Interviewer: Let's begin with the surface. The target is an acyl carrier protein from Bacillota, one of the small helical proteins that hold the growing chain during fatty acid synthesis. Which part of it does the binder cover?

Designer: It covers a patch made of the end of one helix (E12, V13, I14), the loop after it (G15 to D18), a second loop (Q33 to D35) and a helix lined with acids (D37, D38, E41, E44). So there is a small greasy spot around I14, exposed backbone near it, and a great deal of negative charge.

Interviewer: The binder is a nanobody, and residues in both chains are numbered sequentially, not by an antibody scheme. These are the starting sequences.

Target: MITDVVKGIIAEVIGHGDPNEVSTSMDFEDDLQMDEDDLVEVLEALEAEYDIDLVNLDYSQFKKVKHLISYLKEIL

Starting binder: QVQLVESGGGLVRTGGSLRLSCAASGSTSRIKFWKWYRQAPGLQREWIATINSSGRTFYASSVEGRFTGSRENEETVYLYLNNLEPEDTAVYYCEVRLRGSYVTYWGQGTQVTVSS

Backbone model:
Amino acid sequence: MITDVVKGIIAEVIGHGDPNEVSTSMDFEDDLQMDEDDLVEVLEALEAEYDIDLVNLDYSQFKKVKHLISYLKEIL
Amino acid sequence: QVQLVESGGGLVRTGGSLRLSCAASGSTSRIKFWKWYRQAPGLQREWIATINSSGRTFYASSVEGRFTGSRENEETVYLYLNNLEPEDTAVYYCEVRLRGSYVTYWGQGTQVTVSS
């Protein structure tokens, strides 16, 4: 559920049409080639989806997709 | 604020090749990525390829290895269709997304027909 939402948003931000190609073990920068603006866009979409505050965190803690998913599972 | 025109479709035999073009006008410097979709009669639109502004490409598994996308410039992308089969028959569309927006723009489509 959360995993599928996160994969869908990441795929949309980078323009990949198949969310299943986004692996939770992927690094945002090295594997997905996302810059800070891309990551912020993902976080903003998640804020809208779940009505939470993410962009004010130290999001440098989210190096991999699974780190973001684990955080979301803890607070949701 | 972006208009798109697809072209290059036509009738080809199985095994043939085509080059599709998507030409954009308007706020083209703001384009984040270009997507190619296709729609066969009675089916839903199927995503087939994306070209981002840096030239990186993604492909659906149904076309990977046969189709190649490339970006010519800020206004034009191509989709090279190789080893075409009758199941590739569809109207092919391009779509763009602008940076900082979730609004997308679509063209009118170009018909590709592959005969056996």

How does the starting binder sit on that patch, and how far can we trust the picture?

Designer: In CDR1, K32 reaches V13, D38 and E41, F33 covers I14 and G15, and K35 pairs with E12. In CDR2, T50 meets G15, R56 meets Q33, and F58 rests on I14 and H16. The framework residue W47 lies over H16 and G17. In CDR3, R97 pairs with E12 and Y102 leans on E41. The structures and the effects on binding all come from a prediction model; they are reasonable guesses, not measurements.

Interviewer: The first candidate is in CDR3: R97→H. What happens?

Designer: The modelled interaction gets weaker, so R97 stays. The arginine lies against E12 and forms a salt bridge with it, whereas the model cannot place H97 reliably. Histidine is smaller and mostly uncharged at neutral pH, which probably makes it a poorer partner for an acid.

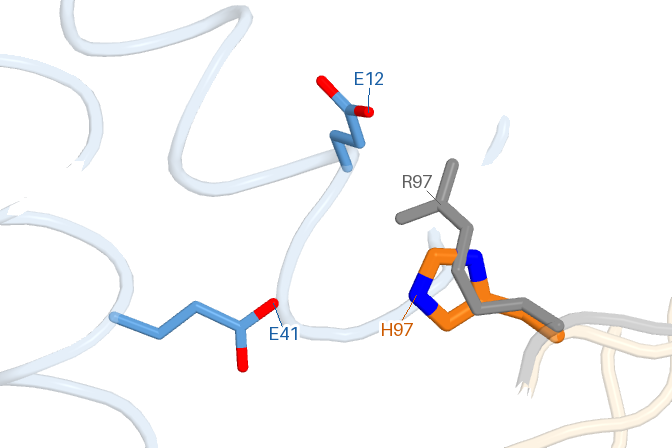
R97→H in close-up, with the old side chain gray, the new one orange, and target residues E12 and E41 blue. Here and below, any dashes link polar atoms that lie close in one sampled model; a bond that most other predictions lack is treated as absent in the text.

Interviewer: Next is a CDR1 substitution that keeps the positive charge, K35→R.

Designer: This one ranks higher, and R35 enters the parent sequence. The contacts don't say why. K35 has a salt bridge with E12 and touches G15; in the new model R35 keeps only the G15 contact. The charge is still near an acidic surface, but that was equally true of lysine.

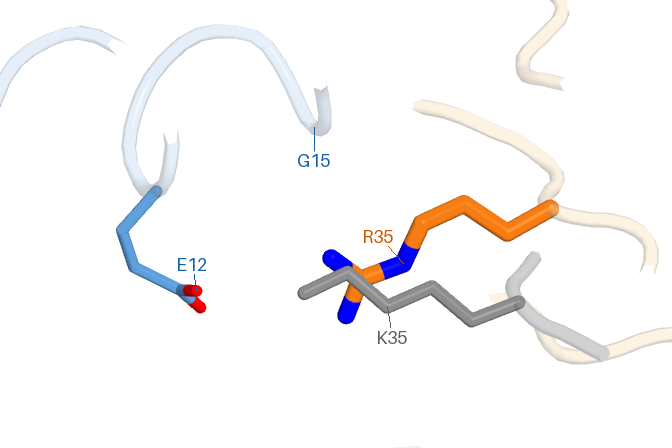
K35→R in close-up, with target residues E12 and G15.

Interviewer: With R35 in place, the third candidate is F33→G, also in CDR1.

Designer: It is computed to be strongly unfavorable, and F33 is kept. The phenylalanine ring covers I14 and G15. Glycine has no side chain to do that, and the model has no dependable placement for it. The likely reason is the lost hydrophobic cover over I14.

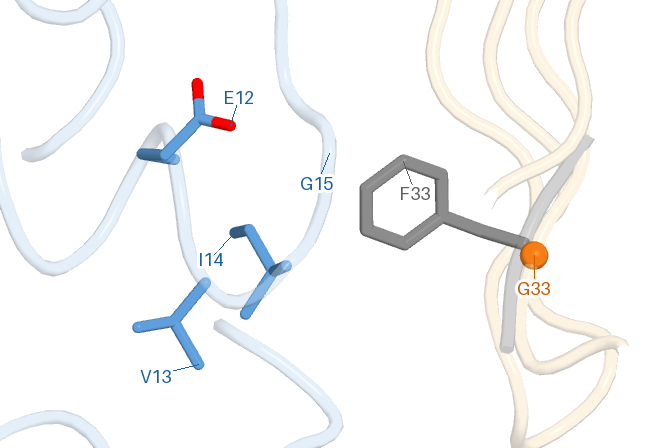
F33→G laid onto the earlier design's pose, with target residues E12, V13, I14 and G15.

Interviewer: Now CDR2, where N52 sits close to Q33. The substitution is N52→R.

Designer: The predicted effect is positive, and R52 joins the parent sequence. N52 only grazes Q33. R52 lies along I14, hydrogen-bonds to its backbone and forms a salt bridge with D38. Nearby, R56 picks up a hydrogen bond to the backbone of L32. A long, positively charged side chain plausibly suits this spot because it can reach an acid that asparagine does not.

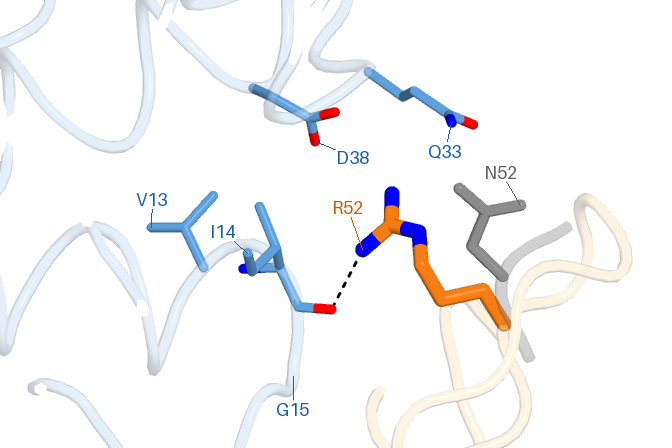
N52→R in close-up, with target residues V13, I14, G15, Q33 and D38.

Interviewer: Back to CDR1 for K32→R. The charge is the same, but the head group is larger.

Designer: It ranks lower, so K32 remains. Both side chains form salt bridges with D38 and E41, but only the lysine also hydrogen-bonds to the backbone of V13. R56 loses its bond to the backbone of L32 as well. Charge alone does not seem to be enough at this position.

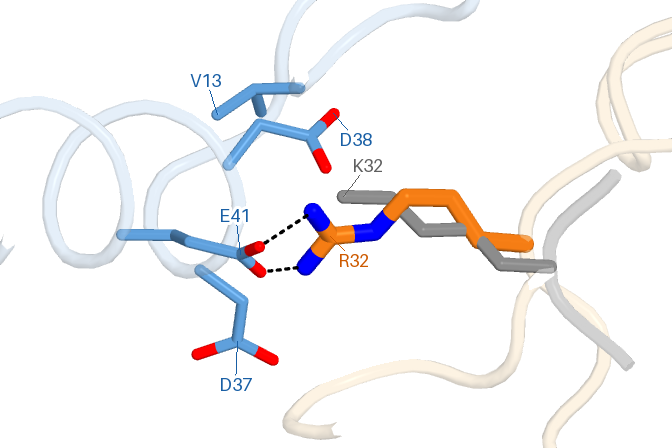
K32→R in close-up, with target residues V13, D37, D38 and E41.

Interviewer: Then F33→W, which trades one aromatic ring for a bigger one that can also hydrogen-bond.

Designer: There is no real change in the predicted ranking, and the parent sequence keeps F33. W33 still covers I14 and G15, and it adds hydrogen bonds to the backbone of E12 and V13. Against that, R56 drops its bond to the backbone of L32. The gain and the loss may offset each other, though the model doesn't prove it.

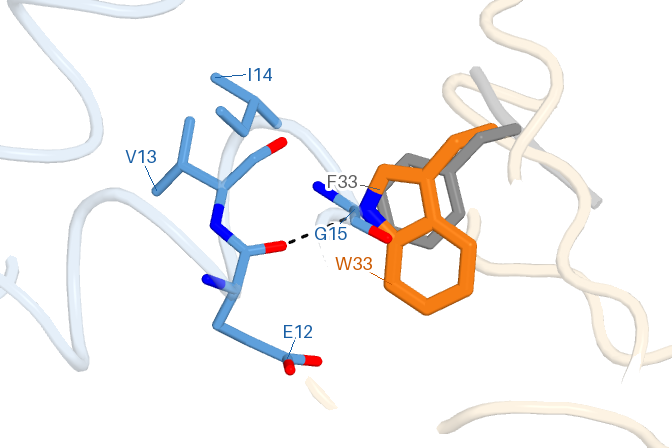
F33→W in close-up, with target residues E12, V13, I14 and G15.

Interviewer: Y102 is in CDR3, near E41. What does Y102→T do?

Designer: The computed effect is neutral, and Y102 stays. In the current model the tyrosine only brushes E41, and T102 has no lasting contact with the target at all. With so little contact to lose, a flat result is unsurprising.

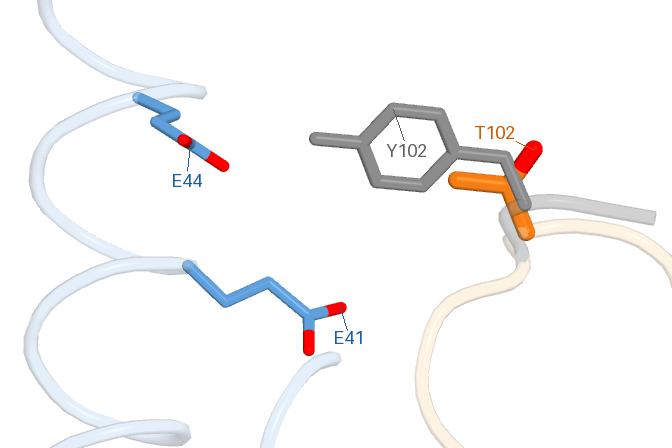
Y102→T in close-up, with target residues E41 and E44.

Interviewer: The eighth candidate returns to R97, this time with an aromatic residue: R97→Y.

Designer: The modelled interaction gets weaker, and the arginine is retained. In the current parent, R97 hydrogen-bonds to the backbone of E12 and forms a salt bridge with E41. Y97 has only slight contact with those two residues. Tyrosine has no positive charge to offer the acids, which is probably what costs it.

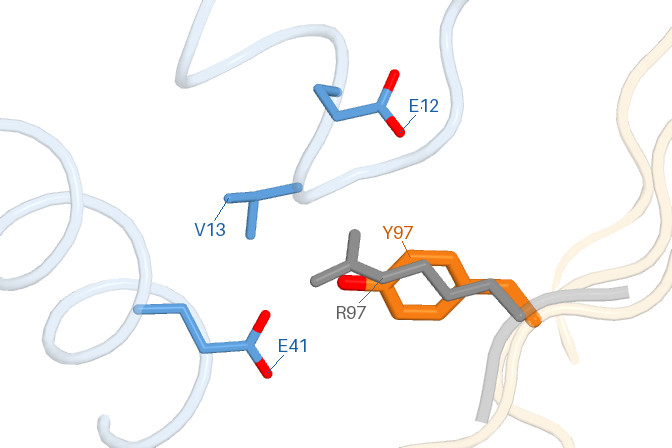
R97→Y in close-up, with target residues E12, V13 and E41.

Interviewer: R52 arrived earlier in place of asparagine. What if it becomes greasy, with R52→I?

Designer: That is predicted to be much worse, so R52 is kept. The arginine runs along I14, bonds to its backbone and pairs with D38; I52 makes only light contact with I14. Two neighbors suffer too: R35 leaves G15, and R56 loses a hydrogen bond to the backbone of D31. Isoleucine can neither pair with an acid nor hydrogen-bond through its side chain, a likely part of the reason.

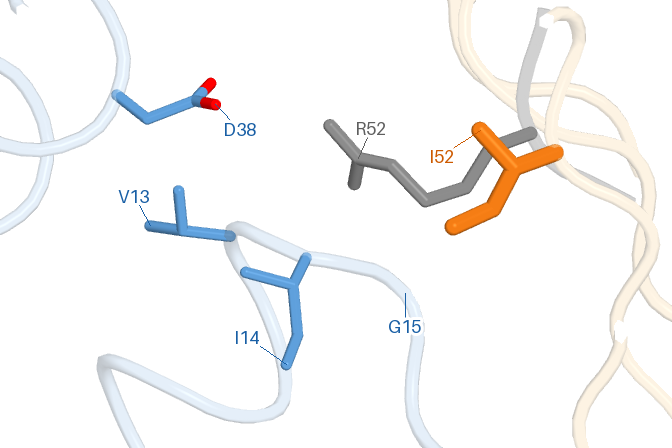
R52→I in close-up, with target residues V13, I14, G15 and D38.

Interviewer: Position 97 again, now with something small and polar: R97→S.

Designer: It ranks lower, and R97 stays in the parent sequence. S97 has no stable contact with the target, so the links to E12 and E41 are gone. R99, also in CDR3, gains a salt bridge with D38, but K32 loses its own pairing with D38 and R35 comes off G15. Serine is short and uncharged, so it probably cannot stand in for arginine beside these acids.

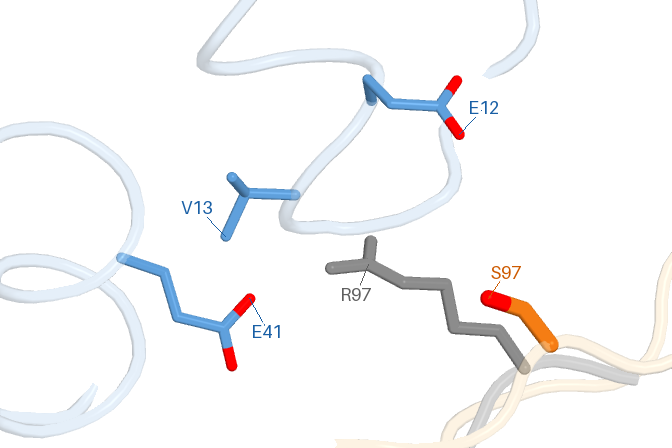
R97→S in close-up, with target residues E12, V13 and E41.

Interviewer: K32→F removes the charge from that CDR1 position and puts a ring there.

Designer: It is computed to be unfavorable; the lysine remains. K32 bonds to the backbone of V13 and pairs with D38 and E41, while F32 merely skims all three. R99 forms a salt bridge with D38, which doesn't restore the ranking, and R56 loses its bond at L32. A hydrophobic ring is likely a poor match for two acids.

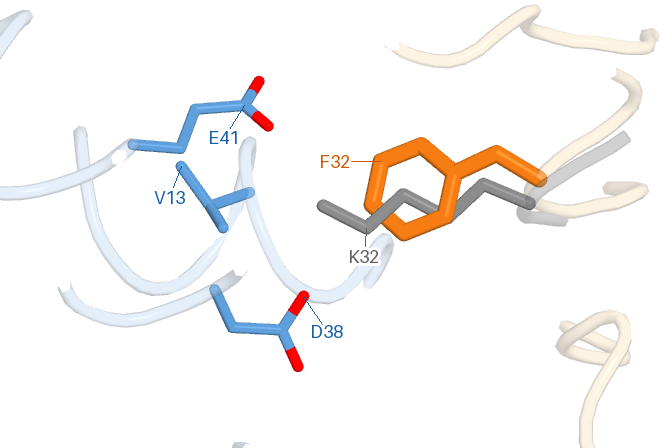
K32→F in close-up, with target residues V13, D38 and E41.

Interviewer: The twelfth candidate is F58→Y in CDR2, which adds a single hydroxyl to the ring over I14 and H16.

Designer: The predicted effect is positive, and Y58 is carried forward. The ring still rests on I14 and H16, and no new contact is modelled for the tyrosine itself. The changes are next door: R52 gives up the backbone of I14 for that of L32 and Q33, while R56 loses its bond at L32. Those shifts may contribute, but the contacts don't settle the cause.

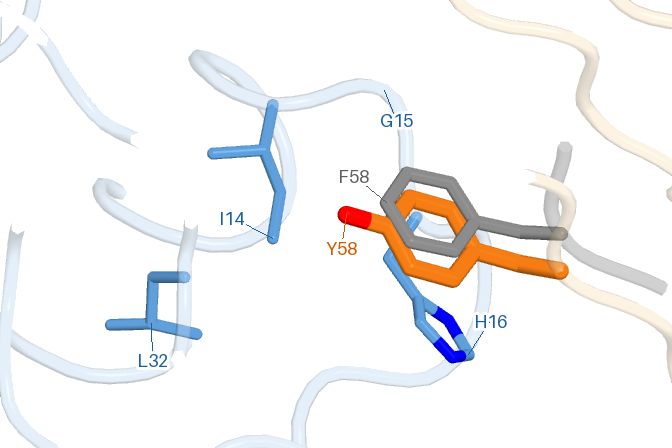
F58→Y in close-up, with target residues I14, G15, H16 and L32.

Interviewer: Does that position need a ring, or just something greasy? Y58→I asks the question.

Designer: The modelled interaction gets far weaker, and Y58 stays. I58 keeps its contact with H16 but loses the one with I14. Isoleucine is hydrophobic but smaller and not aromatic, so the broad, flat ring is probably what this spot uses.

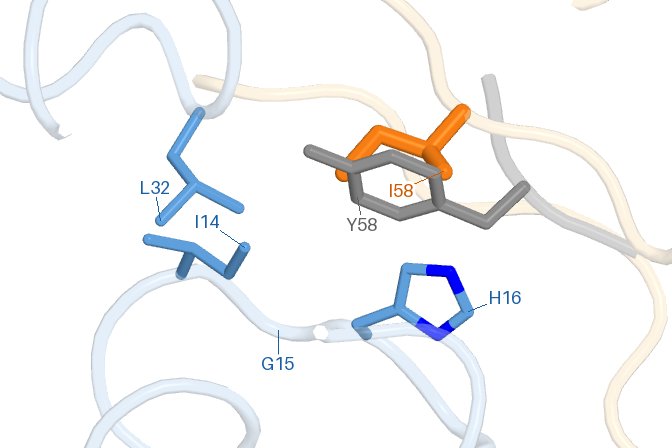
Y58→I in close-up, with target residues I14, G15, H16 and L32.

Interviewer: K32→Q keeps a polar, fairly long side chain but drops the charge.

Designer: It ranks lower, so the parent sequence keeps K32. Q32 still hydrogen-bonds to the backbone of V13 and also to E41, but the salt bridges with D38 and E41 are gone. R99 now pairs with both acids, and R52 loses its bond at L32. Set beside K32→R, which kept the charge but lost V13, this suggests that lysine is valued for doing both jobs.

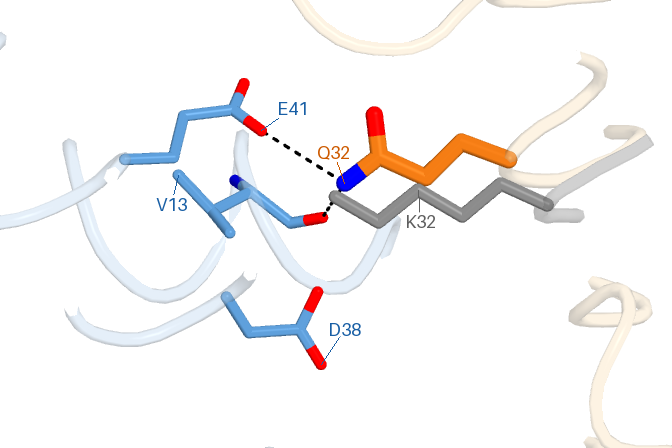
K32→Q in close-up, with target residues V13, D38 and E41.

Interviewer: S54 is in the CDR2 loop and has little contact with the target. What does S54→P do?

Designer: It is predicted to be much worse, and the serine is kept. S54 itself offers only a faint touch on Q33, so its own contact can hardly account for the drop. What disappears is R52's pair of hydrogen bonds to the backbone of L32 and Q33. Proline restricts the backbone, so it may disturb the loop that holds R52 in place.

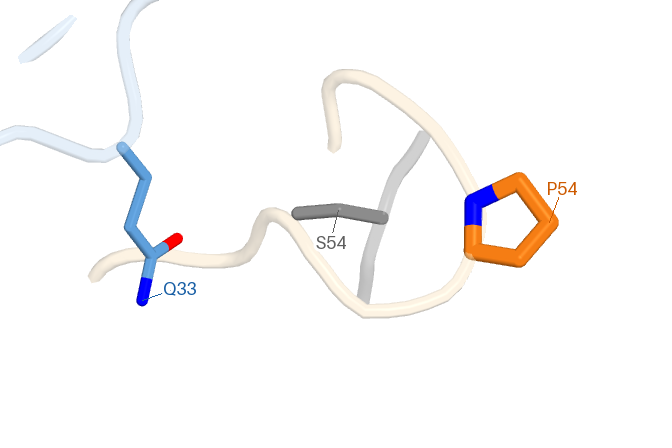
S54→P in close-up, with target residue Q33.

Interviewer: Y58→R puts a long, charged side chain where the tyrosine ring sits.

Designer: This too is computed to be strongly unfavorable, and Y58 holds its place. The ring's contacts with I14 and H16 vanish, and the model cannot settle on a position for R58. Positive charge helps elsewhere on this surface, but here it probably cannot replace an aromatic ring over I14.

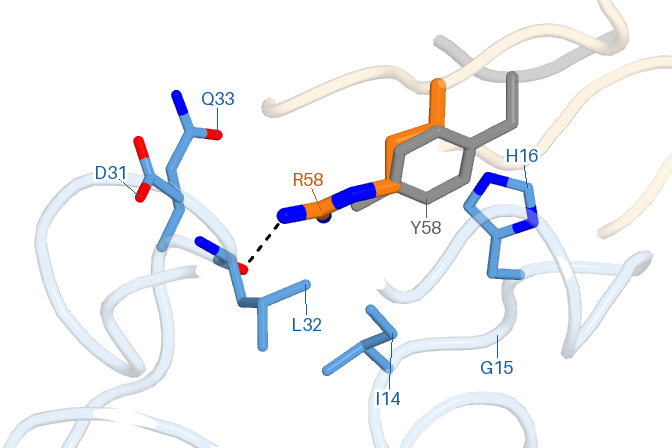
Y58→R in close-up, with target residues I14, G15, H16, D31, L32 and Q33.

Interviewer: F33→W comes round again, now in a parent sequence that has Y58 rather than F58.

Designer: This time it ranks higher, and W33 is carried forward. As before, the tryptophan covers I14 and G15 and hydrogen-bonds to the backbone of E12 and V13. K32 now also lies against V13. In the earlier attempt R56 lost a bond at L32; in this parent that bond was already absent, so there was none to lose. That may be why the same substitution fares differently, but it is only an inference.

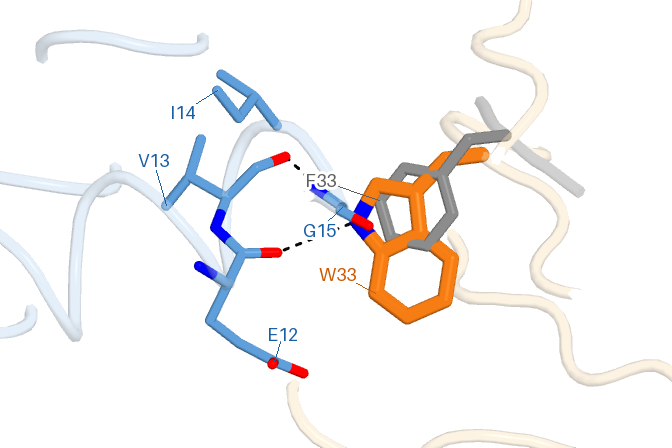
F33→W beside Y58 in close-up, with target residues E12, V13, I14 and G15.

Interviewer: And K32→Y, with W33 next to it?

Designer: The predicted effect is negative, and K32 stays. Y32 touches V13 and D38 and hydrogen-bonds to D38, but it loses both salt bridges and the bond to the backbone of V13. R99 gains a pairing with D38, while R97 loses its pairing with E12. A neutral ring with one hydroxyl again seems a weak substitute for a charged amine between two acids.

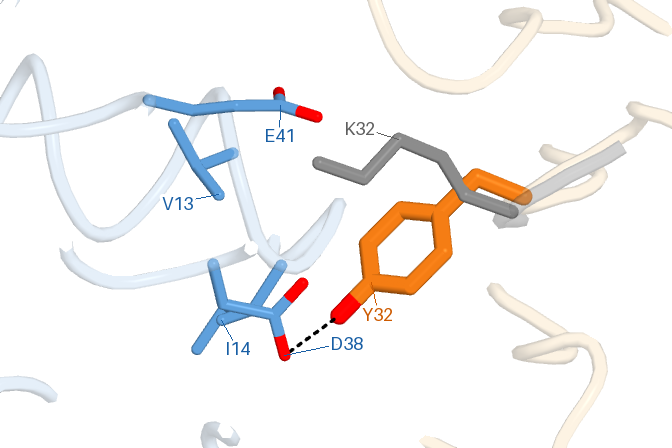
K32→Y in close-up, with target residues V13, I14, D38 and E41.

Interviewer: So where does the parent sequence end up?

Designer: The best design carries K35→R, N52→R, F58→Y and F33→W. It is predicted to rank far above the start, with moderate confidence in the modelled interface.

Final binder: QVQLVESGGGLVRTGGSLRLSCAASGSTSRIKWWRWYRQAPGLQREWIATIRSSGRTYYASSVEGRFTGSRENEETVYLYLNNLEPEDTAVYYCEVRLRGSYVTYWGQGTQVTVSS

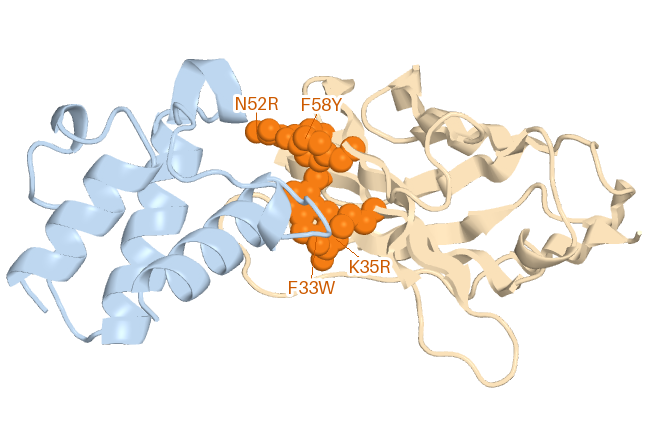
The whole final complex, with the target pale blue, the binder pale orange, and the side chains that differ from the start shown as orange spheres.

Interviewer: What does this target want from a binder?

Designer: The predictions favor aromatic rings over I14 and its neighbors, surrounded by positive charge. Position 33 needs a large ring: glycine is much worse, and tryptophan helps only once Y58 is present. Position 58 also wants a ring, tyrosine above phenylalanine, and neither isoleucine nor arginine serves.

Around the rings, the acids call for basic side chains. Position 32 favors lysine specifically, since arginine, glutamine, phenylalanine and tyrosine all rank lower. Position 97 favors arginine over histidine, tyrosine and serine. Position 52 favors arginine over asparagine, and far over isoleucine. Arginine also beats lysine at 35, for reasons the contacts leave open.

Interviewer: And what should a designer avoid?

Designer: Avoid removing charge beside E12, D38 and E41, swapping the rings for small or charged side chains, and putting proline at 54, even though S54 hardly meets the target. Position 102 looked tolerant in the one substitution tried, before the later changes; in the final model Y102 hydrogen-bonds to E44, so that tolerance may not carry over. W47 and T50 also contact the target throughout this story's start and finish, but they were never varied, so their importance remains untested.